# A nanobody on the surface of a deaminase

The surface this nanobody covers has two parts: a helix near the target's N-terminus, mixing nonpolar and charged side chains, and neighboring loops rich in acidic residues. The target is a CMP/dCMP-type deaminase domain-containing protein from unclassified Candidatus Saccharibacteria. All structures and outcomes here are model predictions, and none comes from an experiment.

Target sequence: MMRSRDHAKLLEDAIAYTMARYEPNRHHVICVLATGRKLYRASHLDTSGGLDVCAEPIALSNAISEGDEDFVSLISVAWDGNDDTEPWVITPCGNCRQILSEYAPNLRVIIDGDTLETATIAELLPYPYSK

Starting nanobody: QVQLVESGGGLVQAGGSLRLSCAASERTSSRLVRGWFRQAPGKEREFVAAIRLLLDTTDYADSVKGRFTISRDNNKNTISLQMNSLKPEDTAVYYCAAGPPLTDDYRAEDFKHWGQGTQVTVSS

Numbering runs sequentially along each chain, without an antibody scheme. Each mutant is built on and compared with the working design, the best so far. Substitutions are always in the binder.

## The helix and the acidic loops

What happens with L54N in CDR2 and P101L in CDR3? The pair is strongly disfavored by the calculation. L54 lies against target A8, L11 and E12, and P101 against target E12, I15 and A16. The mutant cannot be placed reliably. Polar asparagine may suit the leucine's site poorly, but neither substitution is isolated.

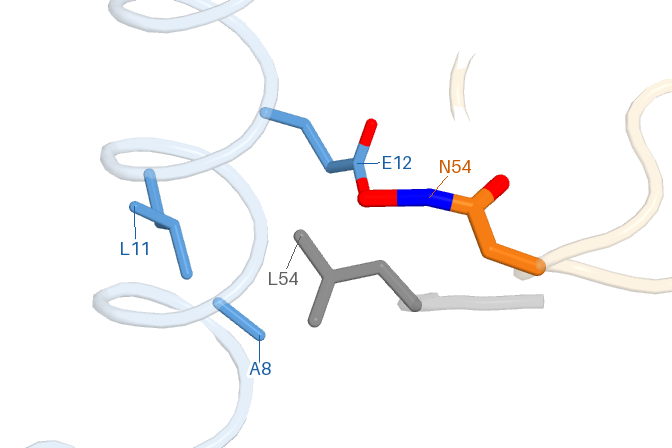
L54N beside target A8, L11 and E12, with the old side chain gray, the new one orange and target residues blue. Dashes in these pictures mark polar contacts in a single prediction; the description keeps to bonds found in a majority of the models.

How does S29L in CDR1 fare? It scores above the start and becomes the working design. Serine's hydrogen bond to target E86 disappears, and leucine only grazes that residue. Binder S30, however, now bonds to E86 through both backbone and side chain, so the benefit may come from repositioning the loop.

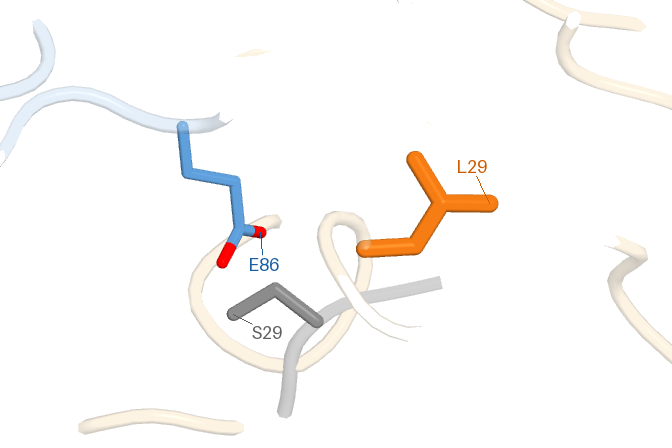
S29L near target E86.

What if CDR3 takes P100L and P101L? The modelled interaction gets weaker. L100 adds target A16 to proline's contact with M19, but L101 gives up most of its helix contact. Binder R31 also loses a backbone hydrogen bond to target E86. Replacing two rigid prolines may unsettle the fit.

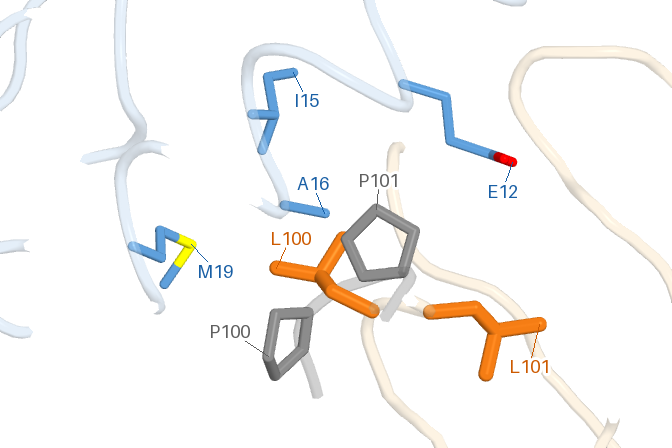
P100L and P101L with target E12, I15, A16 and M19.

And P100F alone? It scores below the working design. Phenylalanine reaches beyond target M19 to I15, A16 and E86, while binder S30 loses a hydrogen bond to E86. The ring may crowd CDR1, offsetting its added contacts.

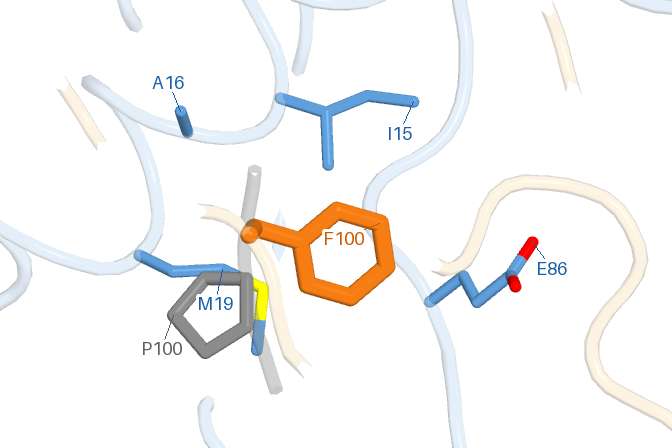
P100F among target I15, A16, M19 and E86.

## CDR1 and CDR3 at the edges of the site

What do S30K in CDR1 and T103D in CDR3 do? The prediction is essentially unchanged, and neither is kept. Lysine preserves the backbone bond to target E86 and trades serine's side-chain bond for a salt bridge with target D114. Position 103 has no lasting contact before or after.

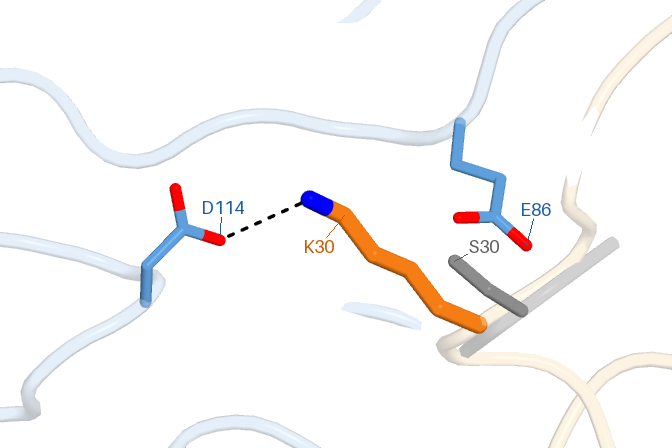
S30K with target E86 and D114.

How about P101L with T103D? The calculation favors this pair, and both join the working design. L101 only brushes the helix that proline rested on, but D103 now hydrogen-bonds to target Y17, and binder L102 gains contact with target A20. Neither substitution helped in its earlier pairing, so they may shift CDR3 together.

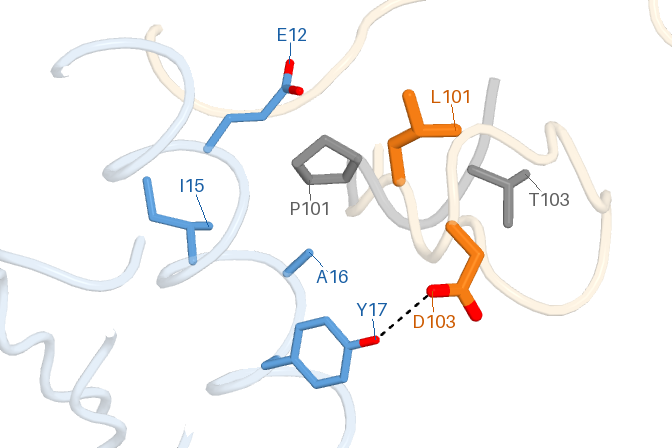
P101L and T103D with target E12, I15, A16 and Y17.

## The helix face and its flanks

What follows from L55F in CDR2 and P100Y in CDR3? The mutant scores far below the working design. L55 normally sits against target A8, K9 and E12, and P100 against target A16 and M19. No dependable binding mode emerges, perhaps because one or both rings are too bulky.

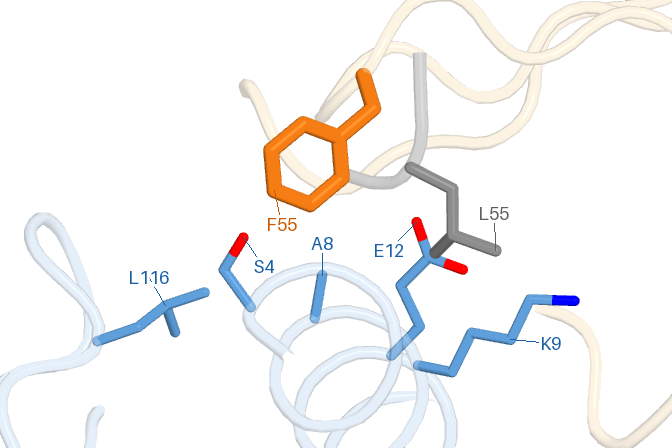
L55F near target A8, K9 and E12.

What about S30K with D105R in CDR3? The modelled interaction gets stronger, and both are carried forward. K30 again bridges to target D114, while binder K112 gains contact with target W79 and a salt bridge to D83. Position 105 makes no stable contact in either form. More positive charge may suit this acidic surface, though the credit cannot be divided.

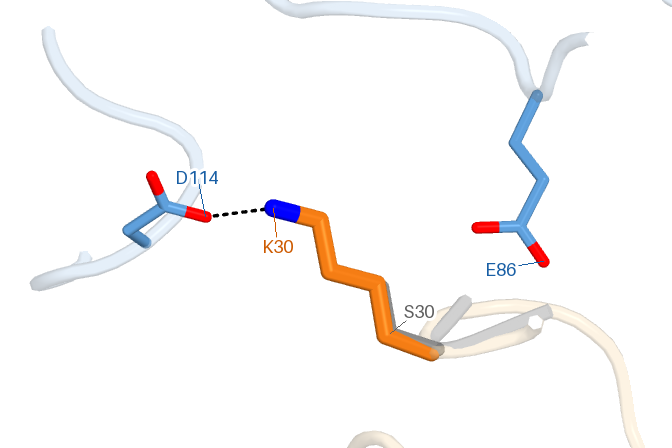
S30K beside target E86 and D114.

How do V33Y in CDR1 and P100R fare? They are heavily disfavored by the calculation. V33 just reaches target E12 and P100 meets target A16 and M19, whereas the mutant's position is uncertain. Both replacements are much larger and may not fit.

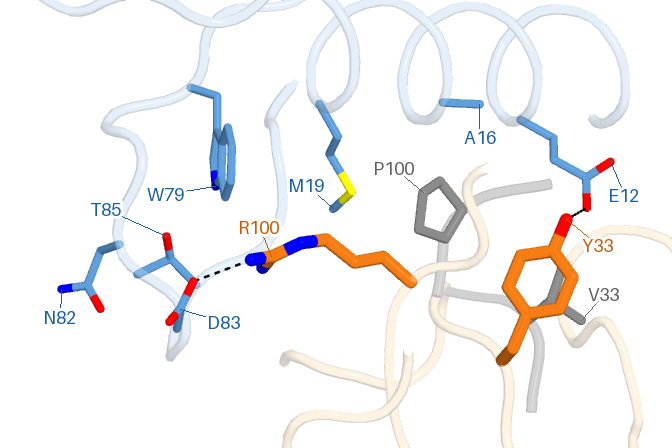
P100R and V33Y near target E12, A16, M19, W79 and D83.

What results from L54F with K112Y in CDR3? This mutant falls far below the working design, and no trustworthy complex is predicted. L54 normally contacts target L11 and E12, while K112 lies along target M19, W79 and D83. Tyrosine cannot replace lysine's salt bridge to D83, though either substitution could be responsible.

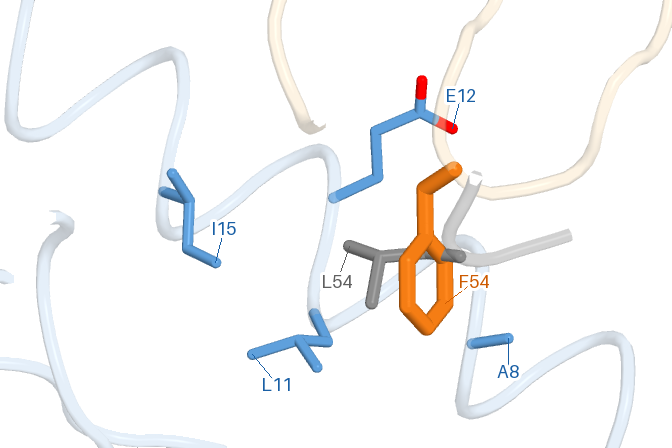
L54F with target A8, L11, E12 and I15.

And R27Y in CDR1 with L54M? The modelled interaction gets much weaker. Position 27 stays without a consistent contact, and methionine keeps target L11 and E12 while adding A8. Binder R31 loses its bond to the target P87 backbone, and binder L55 leaves target E12. These modest shifts do not explain so large a drop.

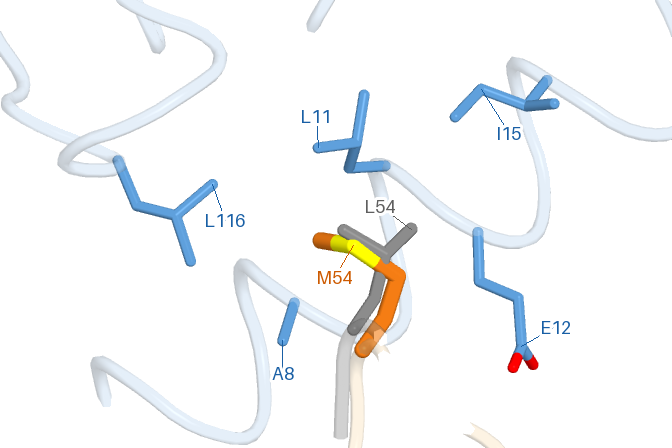
L54M against target A8, L11, E12 and I15.

## Between the helix and the loops

What does L32A in CDR1 do? It scores far below the working design. Leucine spans target M19 and E86 and makes a backbone hydrogen bond to E86, which alanine merely skims. Binder K30 also loses its bridge to target D114, and binder R31 its bond to target P87. Leucine's bulk probably braces the whole loop.

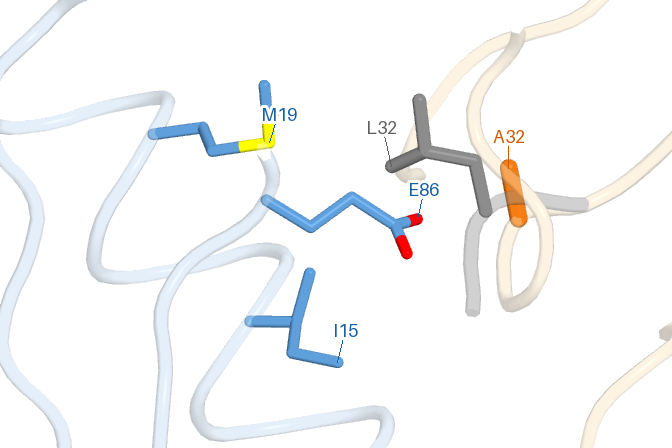
L32A with target I15, M19 and E86.

How do P100A and L101R compare? They score about level with the working design and are not adopted. Alanine keeps target A16 but loses M19, while arginine, like leucine, hardly reaches target E12 and A16. Binder D104 loses both a salt bridge to target K9 and an unfavorable approach to E12, which may cancel out.

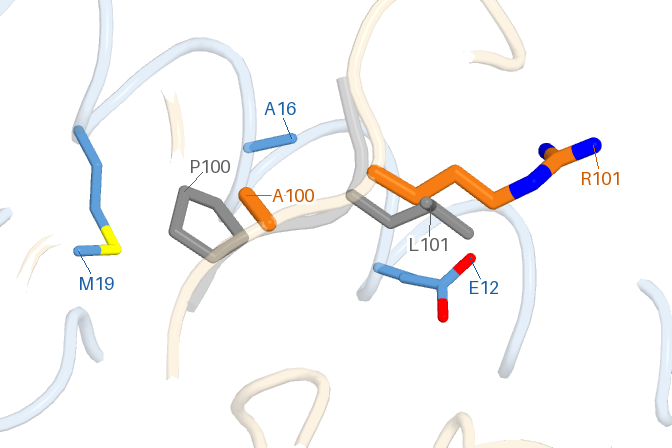
P100A and L101R with target E12, A16 and M19.

What happens with L55D and P100V? The calculation strongly disfavors them and finds no convincing placement. Aspartate puts negative charge where leucine touched target A8, K9 and E12, so repulsion from E12 is plausible. Valine, replacing the proline against target A16 and M19, may also contribute.

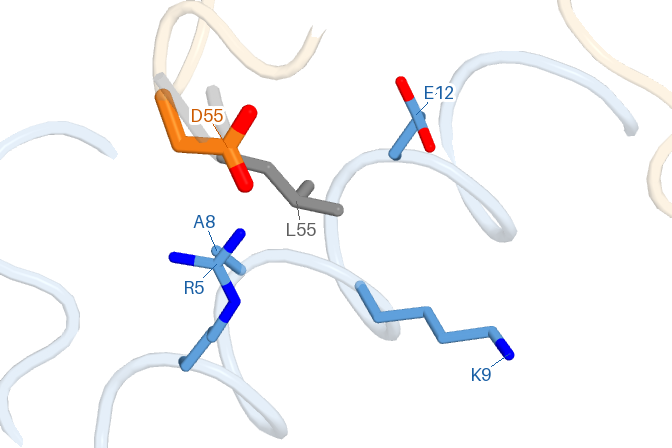
L55D near target R5, A8, K9 and E12.

How do L32R and P100H fare together? The modelled interaction weakens sharply. Arginine forms a salt bridge with target E86 but loses leucine's backbone bond and contact with target M19. Histidine adds target I15 to proline's contacts, while binder D103 loses target Y17. The new charge pair seems a poor exchange for the nonpolar fit.

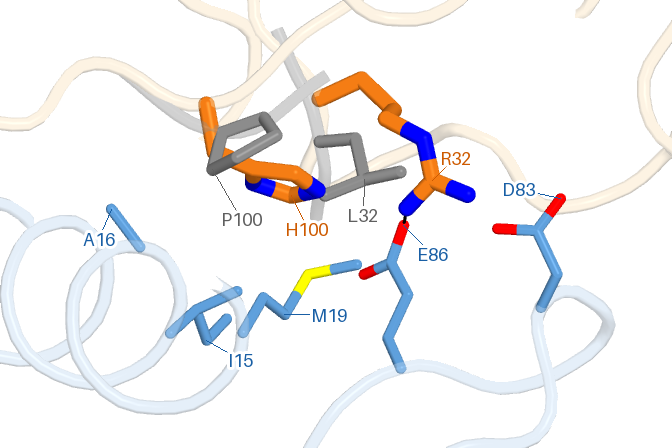
L32R and P100H with target I15, A16, M19, D83 and E86.

What if K30F accompanies L32A? The mutant scores far below the working design. F30 abandons target E86 and D114 for M19, and A32 leaves M19 and E86 to graze target E12, suggesting a displaced CDR1. Since L32A alone is already heavily disfavored, the effect of K30F is unclear.

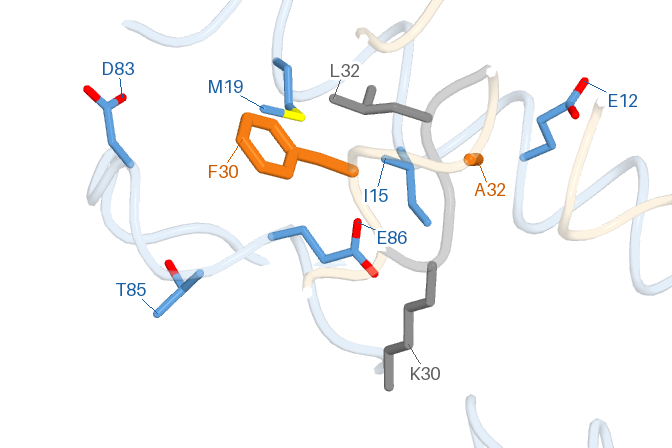
K30F and L32A near target E12, M19 and E86, with the old binder laid onto the new pose.

What comes of K30I with L102A in CDR3? The pair is strongly disfavored by the calculation. Isoleucine retains the backbone bond to target E86 but cannot bridge to D114. L102 covers target A16, Y17 and A20, whereas alanine scarcely reaches A16, and binder D103 loses its bond to Y17. Either loop's losses could matter.

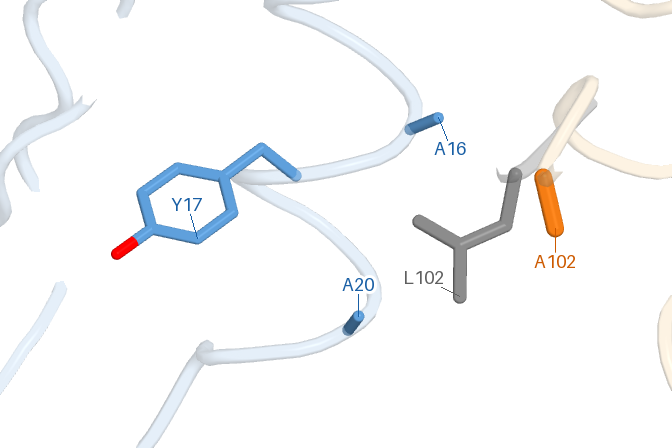
L102A beside target A16, Y17 and A20.

## What this target wants from a binder

The best design carries S29L, S30K, P101L, T103D and D105R. It scores far above the start, with moderate confidence in its predicted interface.

Final nanobody: QVQLVESGGGLVQAGGSLRLSCAASERTLKRLVRGWFRQAPGKEREFVAAIRLLLDTTDYADSVKGRFTISRDNNKNTISLQMNSLKPEDTAVYYCAAGPLLDDRYRAEDFKHWGQGTQVTVSS

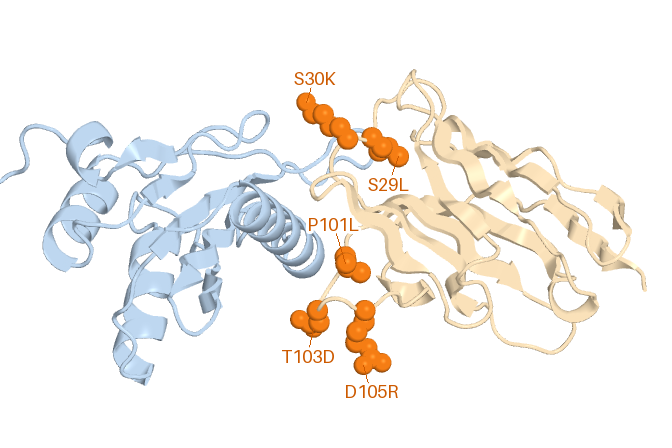
The final complex, with the target pale blue, the binder pale orange and side chains that differ from the start as orange spheres.

Along the helix, the predictions favor leucines: binder L54 and L55 around target A8 to E12, L102 across target A16, Y17 and A20, and L32 between target M19 and E86. Only L32's importance is shown by a lone substitution. Binder R52 pairs with target E12, and D103 with target Y17.

At the acidic loops, the predictions favor positive side chains, with binder K30 and R31 at target D114 and K112 at target D83. CDR1 also holds target E86 through backbone hydrogen bonds, an arrangement that L29 appears to support.

Position 100 seems best kept small, as proline or alanine, while position 101 appears more tolerant. The predictions argue against shrinking L32 or enlarging P100 and, on evidence from paired substitutions only, against replacing L54, L55, L102 or K112. Extra contacts at one position are no predicted advantage if the surrounding loops lose their fit.